# Fitting a nanobody to a Pvc16 N-terminal domain

The surface this nanobody covers is mostly the side of a helix near the start of the target, together with neighbouring loops and a patch of aromatic side chains. The target is a Pvc16 N-terminal domain-containing protein from Cytophagales.

Target sequence: MVHEAIEFLKTALNNYLLQKIPDSTVTAPRVDYPKIDTDPPVFNLRTVNLMLINLEEERVLRPADPYAQVSSDGTHGSVSPPLSVILTLLFSAKFTDYQAALKHLSYTMQFFQSNHLFTPEDFPGMPDGIDKLTVEFQSLNNAQKNEIWSSLKVAYLPSVVYKLRMLVYQEDSTSSDTLVTQTSNQNTLLR

Starting nanobody: QVQLVESGGGSVQAGGSLRLSCAASGNTFFIYAMGWFRQAPGKEREGVAALKASDGKTYYADSVKGRFTVSLDNAKNTVYLQMNSLKPEDTALYYCAAIQKYLKDGYLDPEKYNYWGQGTQVTVSA

Predicted complex (target, then binder):
Amino acid sequence: MVHEAIEFLKTALNNYLLQKIPDSTVTAPRVDYPKIDTDPPVFNLRTVNLMLINLEEERVLRPADPYAQVSSDGTHGSVSPPLSVILTLLFSAKFTDYQAALKHLSYTMQFFQSNHLFTPEDFPGMPDGIDKLTVEFQSLNNAQKNEIWSSLKVAYLPSVVYKLRMLVYQEDSTSSDTLVTQTSNQNTLLR
Amino acid sequence: QVQLVESGGGSVQAGGSLRLSCAASGNTFFIYAMGWFRQAPGKEREGVAALKASDGKTYYADSVKGRFTVSLDNAKNTVYLQMNSLKPEDTALYYCAAIQKYLKDGYLDPEKYNYWGQGTQVTVSA
């Protein structure tokens, strides 16, 4: 789920940057993950480096349904609430030419300005089990930037931060449970 | 939506070469992989070569390794199949295909691909 969502965006941005900033001499990916097998991690040169710097989980709350929680025989008939997963993504441009780094960040921002809401209906490439992806620019003050770069122990690079919100239904809820009663039918909010 | 248009097919003598092109249009930023497939008369469609868009990693059927090369021109959104040392058994209708969904494996499996071109005929004379 998480890795597939990040790979979906990485591939799309990589394709976008390769098409918008063509370079016949470059054979490596334009967007890639840092090498994390060392401390500190190694960021790839001539690349927009993509790193997950925070993961948060929140359940989408809704009013309790008294009929969905009441089971006549003590077996479960409950449906798990939708899960909202928030991924904080750091995009760091490492180029020998500083203007090239800024150009890649500008196109990265342009890409997400135009491509910030994804549904399976509009984007068949969406990973299975994700109802919706939203991508939102995260403004950081200097203290927040210092905290990120201090924790990485890597020299500062020009960068932008985005929050990726995934709305996910639980995959295990109904079809494989042989003891589920008709109480699931009364919980129409999950259809 | 992704639209794919093949070109470059034709007739050639055994040992000759052809270069197929597949121009992609539409929602091309979200293509995960592109592939070339072929179908000879009376046979099932089979994978020939494929390319992963993000890193350019390539995959080849054993029957074409060393003879065929798949490549991508990002500026033109065009994937190519360079076919060298052609044999009569390479005679087929060649299709370009694309998928937007993540693939762990099965890059040469036609059932994995969602978007298809119309095909271009390749005929190799003995």

All structures and binding outcomes here are computed, not measured. Numbering runs sequentially along each chain, without an antibody numbering scheme. Every change is made in the binder, and each design is built from and compared with the best design so far.

## F29L

In the binder's CDR1, F29 lies against target Y16 and Q19, and its backbone hydrogen-bonds to N15. With F29L, the nanobody is predicted to be a better binder than the starting design.

Leucine keeps the backbone bond and rests against N15 and Y16, while binder S54 gains a hydrogen bond to target E7. The smaller side chain may let the loops settle more closely along the helix. F29L is carried forward.

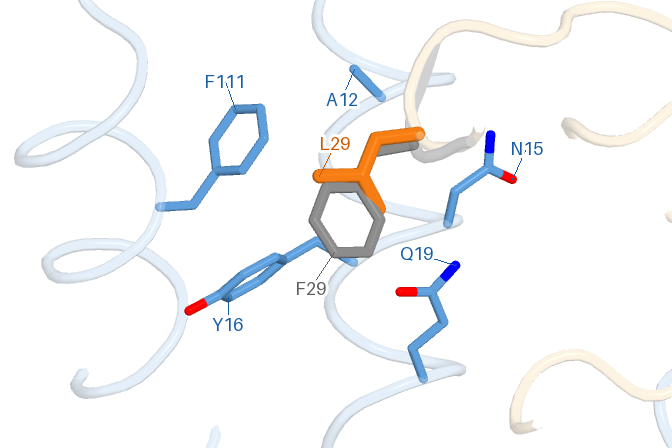
F29L near target N15, Y16 and Q19, with the old side chain in gray, the new one in orange and target residues in blue. These views use one predicted model apiece and draw its polar contacts as dashes; a bond that most other predictions lack is treated as absent in the text.

## L29T and A53L

Binder L29 touches target N15 and Y16, and A53 in CDR2 bonds to N14 through its backbone. The takeaway for L29T with A53L is that predicted binding holds steady.

Both backbone bonds survive. Threonine touches A12 and hydrogen-bonds to Q19, perhaps making up for the lost contact with Y16. Neither change is kept.

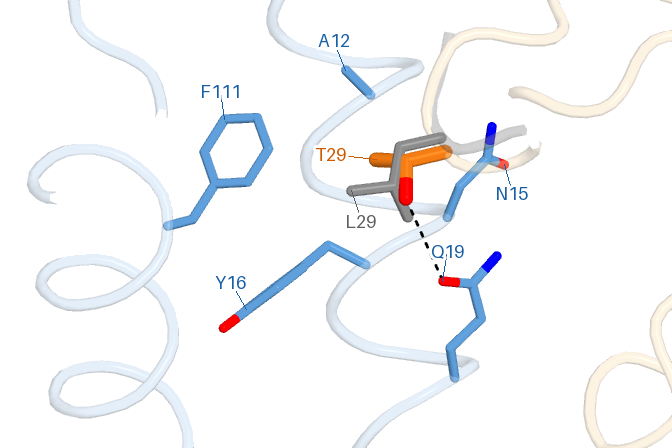
L29T beside target A12, N15, Y16 and Q19.

## G56R and N114T

Neither G56 in CDR2 nor N114 in CDR3 has a steady contact with the target. The computed effect of G56R with N114T is favorable.

Arginine stretches across target L18, T27, A28 and P29, a surface that suits the long hydrocarbon stem of its side chain. T114 makes no steady contact, so arginine is the likelier contributor, although the pair leaves this unproven. Both changes are carried forward.

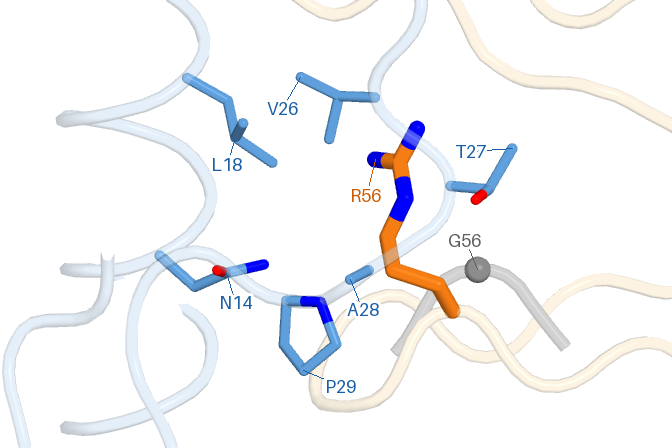
G56R with target L18, V26, T27, A28 and P29.

## K52Y and K101R

Binder K52 only grazes target E7, whereas K101 in CDR3 forms a salt bridge with D128 and a hydrogen bond to the M126 backbone. Given K52Y and K101R, predicted binding drops sharply.

Tyrosine also just grazes E7. Arginine keeps the salt bridge but loses the M126 bond, and binder R56 leaves target L18. Either bulkier residue might disturb the fit, and both are discarded.

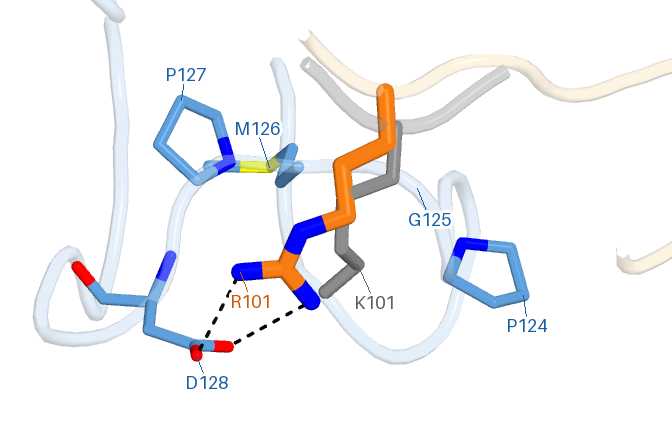
K101R beside target G125, M126 and D128.

## L29F and R56G

Binder L29 rests on target N15 and Y16, and R56 spans L18 and T27 to P29. Once L29F and R56G restore the original residues, affinity is expected to be lower.

Phenylalanine returns to Y16 and Q19, glycine scarcely reaches T27, and binder S54 loses its bonds to E7 and K10. This agrees with the earlier gains without separating the two positions. L29 and R56 stay.

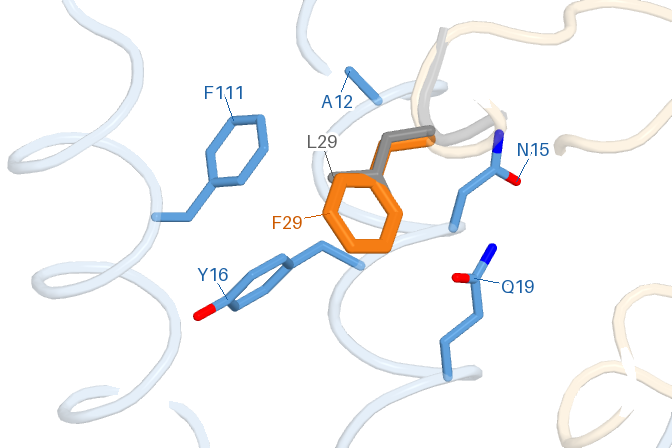
L29F near target N15, Y16 and Q19.

## D55M

D55 in CDR2 sits at the edge of the interface, brushing target K10 and P29. D55M is predicted to give a poorer binder than the best design so far.

Methionine settles against P29, but binder A53 and S54 lose their hydrogen bonds to the helix. Aspartate may help shape this turn, which would matter more than an added nonpolar contact. D55 stays.

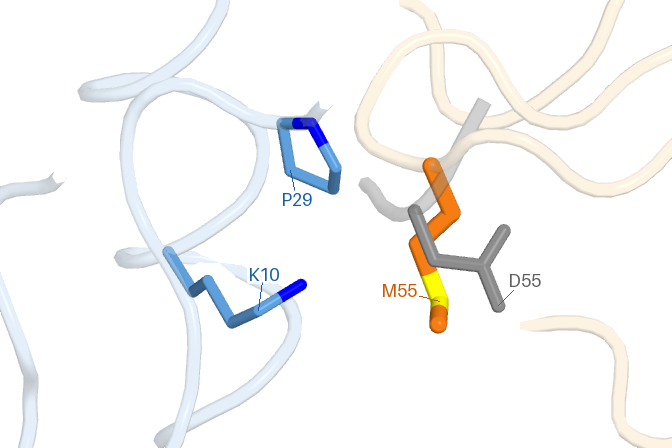
D55M between target K10 and P29.

## N27S and Y115R

Binder N27 in CDR1 lightly touches target F123, as Y115 in CDR3 does P124. With N27S and Y115R, modelled binding deteriorates greatly.

Neither new residue holds a steady contact, and A53 and S54 again lose their earlier bonds. The faint contacts given up hardly explain so large a loss; an effect on loop shape is possible. Both changes are dropped.

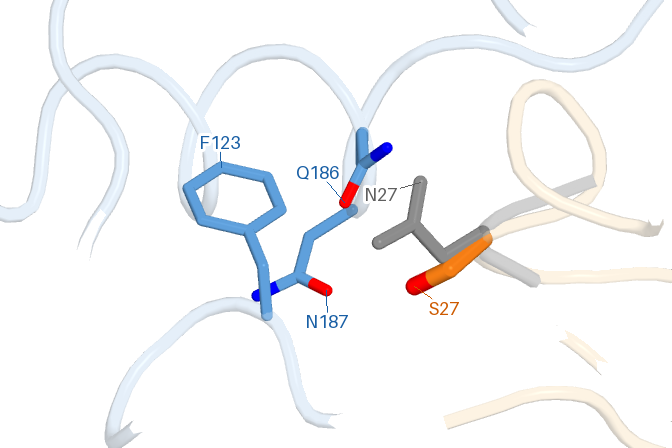
N27S with target F123, Q186 and N187.

## Y102P

Y102 in CDR3 lies against target E4 and E7. The predicted effect of Y102P is strongly unfavorable.

Proline retains only the E7 contact, and the CDR2 hydrogen bonds rearrange. It removes a broad ring and constrains the backbone, either of which could loosen this end of the interface. Y102 stays.

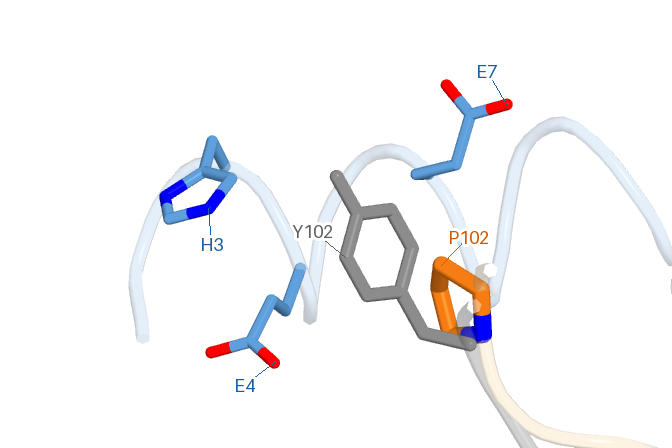
Y102P near target H3, E4 and E7.

## F30V and D55V

F30 in CDR1 nestles among target F8, A12, F118 and F123, while binder D55 skims K10 and P29. Given F30V and D55V, predicted binding falls steeply.

The model finds no reliable placement for the binder. Valine is probably too short to fill the aromatic pocket, but D55V could share the blame. Neither is kept.

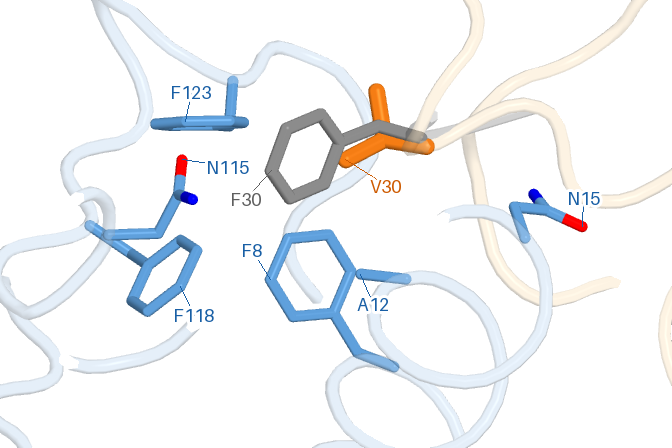
F30V among target F8, A12, F118 and F123.

## S54K

Binder S54 hydrogen-bonds to target E7, bonds to K10 through its backbone and touches T11. With S54K in the sequence, affinity is expected to be much lower.

The predicted arrangement becomes too uncertain to assign contacts. Lysine probably cannot fit where serine tucks against the helix, and it brings a positive charge near K10. S54 stays.

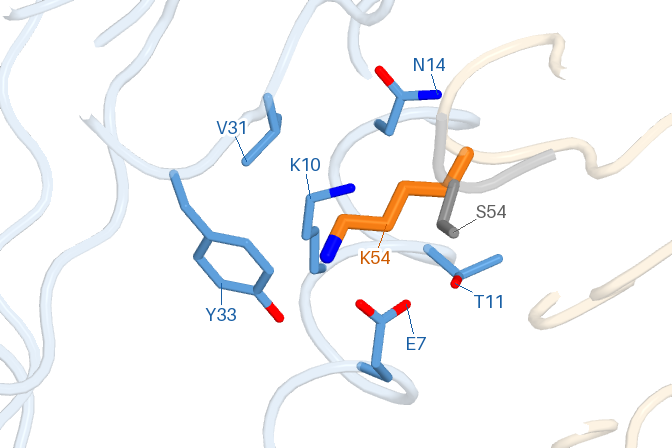
S54K laid onto the earlier design's pose, near target E7, K10, T11 and N14.

## F30L

Here the binder's F30, set among target F8, A12, F118 and F123, is changed alone. F30L is predicted to make a far poorer binder than the best design so far.

No dependable complex emerges. Leucine is hydrophobic but lacks a flat ring, which suggests that the pocket needs size and shape as well as nonpolar character. The change is dropped.

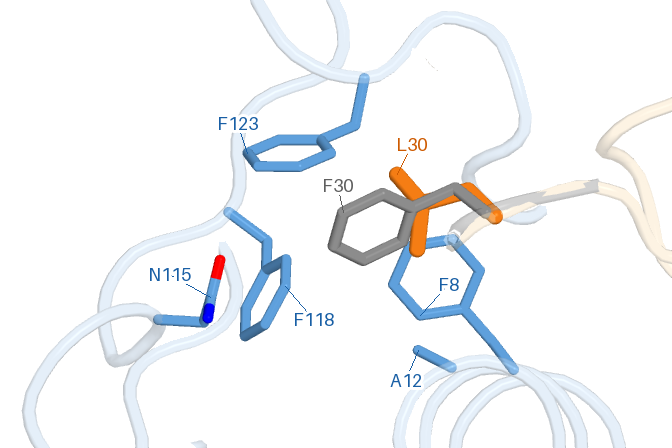
F30L with target F8, A12, F118 and F123.

## F30K

The same ring, in contact with target F8, A12, F118 and F123, now gives way to lysine. The takeaway for F30K is that computed binding deteriorates severely.

Again the binder has no trustworthy position. Burying a charge among phenylalanines is likely to be costly, on top of losing the ring. F30 stays.

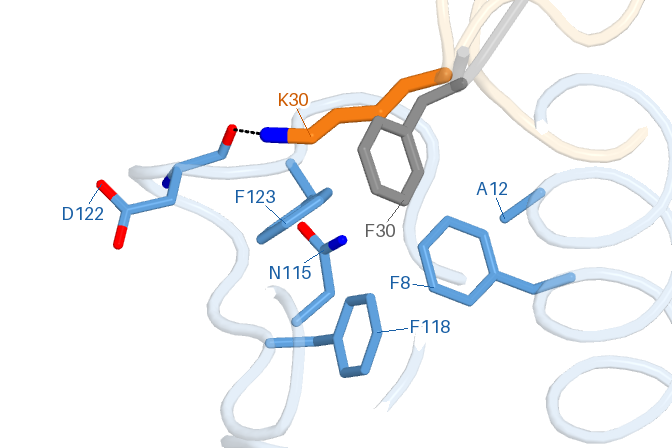
F30K near target F8, F118, D122 and F123.

## Q100E and K101T

In CDR3, Q100 grazes target P124 and G125, and K101 bonds to M126 and D128. The modelled effect of Q100E with K101T is heavily unfavorable.

Glutamate gains a hydrogen bond to the G125 backbone, but threonine only brushes G125 and the salt bridge disappears. Replacing a positive charge with a net negative one near D128 is a plausible cause, though the individual shares are unknown. Neither change is kept.

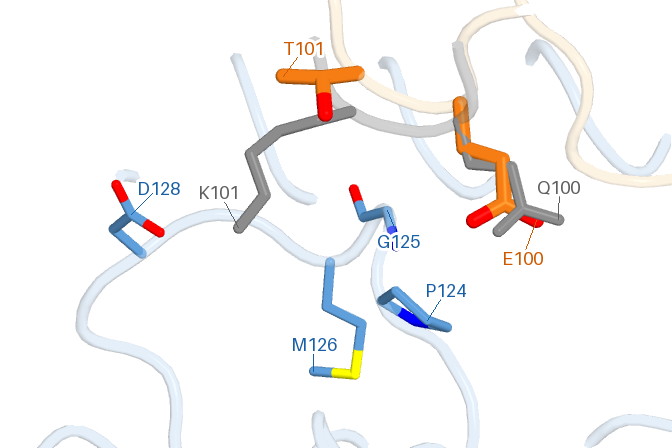
K101T and Q100E beside target P124, G125, M126 and D128.

## K104D

K104 in CDR3 makes no steady contact with the target. Given K104D, predicted binding rises.

Aspartate makes none either, but binder K101 gains a hydrogen bond to the backbone of target P124. The effect appears indirect, perhaps through loop shape or charge, and the contacts do not settle it. K104D is carried forward.

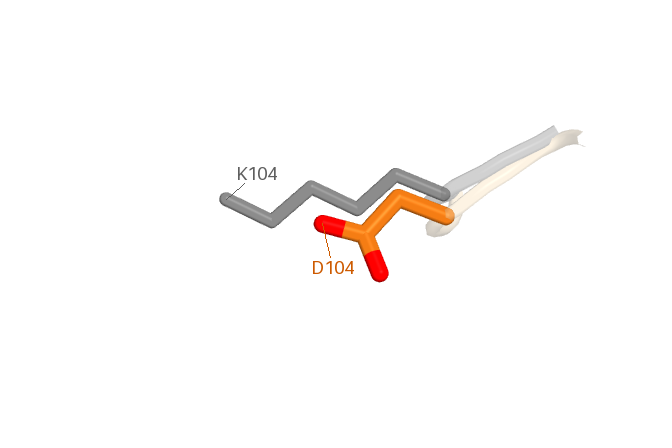
K104D, with no target residue close enough to be drawn.

## S54G and Q100E

Binder S54 engages target E7, K10 and T11, while Q100 skims P124 and G125. Once S54G and Q100E are present, affinity is predicted to be lower.

Glutamate rests on P124. Glycine, with no hydroxyl to offer E7, bonds to N14 through its backbone. Binder K52 gains a salt bridge to E7, apparently too little to offset the losses. Either change may be responsible, and both are dropped.

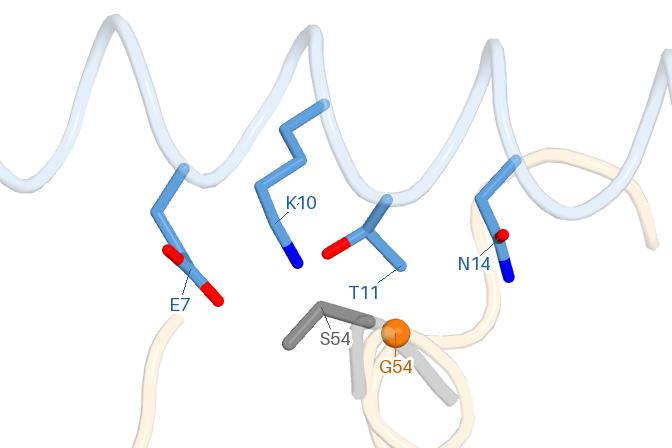
S54G along target E7, K10, T11 and N14.

## F30W

Binder F30 still occupies the pocket of target F8, A12, F118 and F123. F30W is predicted to be on par with the best design so far.

Tryptophan keeps those contacts and also reaches F111 and N115, while binder K101 loses its bonds to the P124 and M126 backbone. The pocket seems to accept a larger ring, possibly at a cost to CDR3. F30 stays.

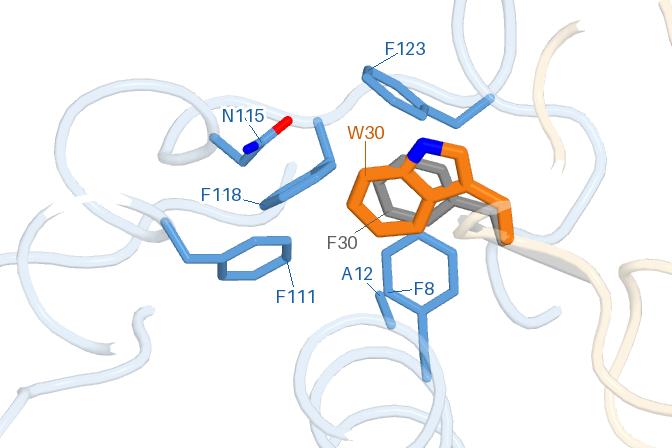
F30W among target F8, A12, F111, N115, F118 and F123.

## F30L with D104 present

F30L is now tested in the binder carrying K104D, replacing the ring that touches target F8, A12, F118 and F123. Predicted binding deteriorates greatly.

This time a complex can be modelled. Leucine reaches F8 and F123 but misses A12 and F118, and binder A53 and S54 lose their earlier bonds. An underfilled pocket may shift the whole binder. The change is dropped.

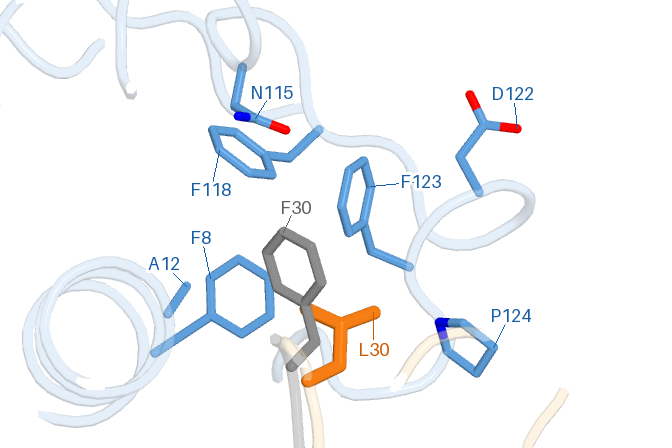
F30L with target F8, A12, F118, F123 and P124.

## What this target wants from a binder

The best design overall carries F29L, G56R, K104D and N114T. Its modelled interface is confident, and it is predicted to bind far better than the starting nanobody.

Final nanobody: QVQLVESGGGSVQAGGSLRLSCAASGNTLFIYAMGWFRQAPGKEREGVAALKASDRKTYYADSVKGRFTVSLDNAKNTVYLQMNSLKPEDTALYYCAAIQKYLDDGYLDPEKYTYWGQGTQVTVSA

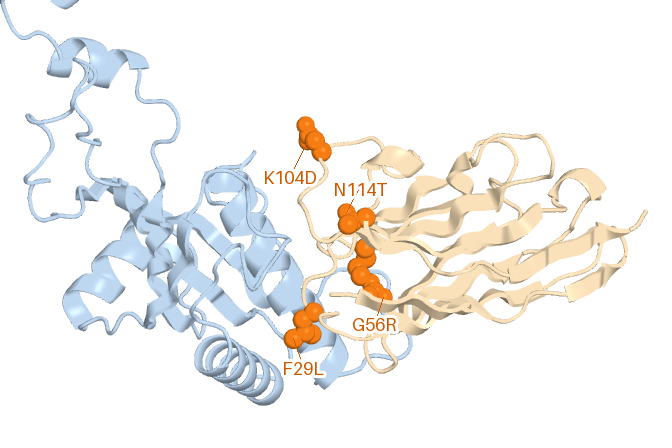
The final complex, with the target in pale blue, the binder in pale orange and the side chains that differ from the start as orange spheres.

The predictions favor an aromatic ring at binder position 30, phenylalanine or tryptophan, in the pocket of target F8, A12, F118 and F123. Beside it, they prefer leucine to phenylalanine at position 29, where the backbone bonds to target N15, as does that of I31.

In CDR2, they favor a small hydroxyl side chain at 54 facing target E7, aspartate at 55, and arginine at 56 lying across L18 and T27 to P29. In CDR3, the favored design has lysine at 101 paired with target D128, tyrosine at 102 over H3, E4 and E7, and aspartate at 104 away from direct contact. The evidence for R56 and K101 comes only from paired changes.

The predictions argue against smaller or charged residues at 30, lysine at 54, methionine at 55 and proline at 102. They also suggest caution with any new contact that disturbs the hydrogen bonds between CDR2 and the target helix.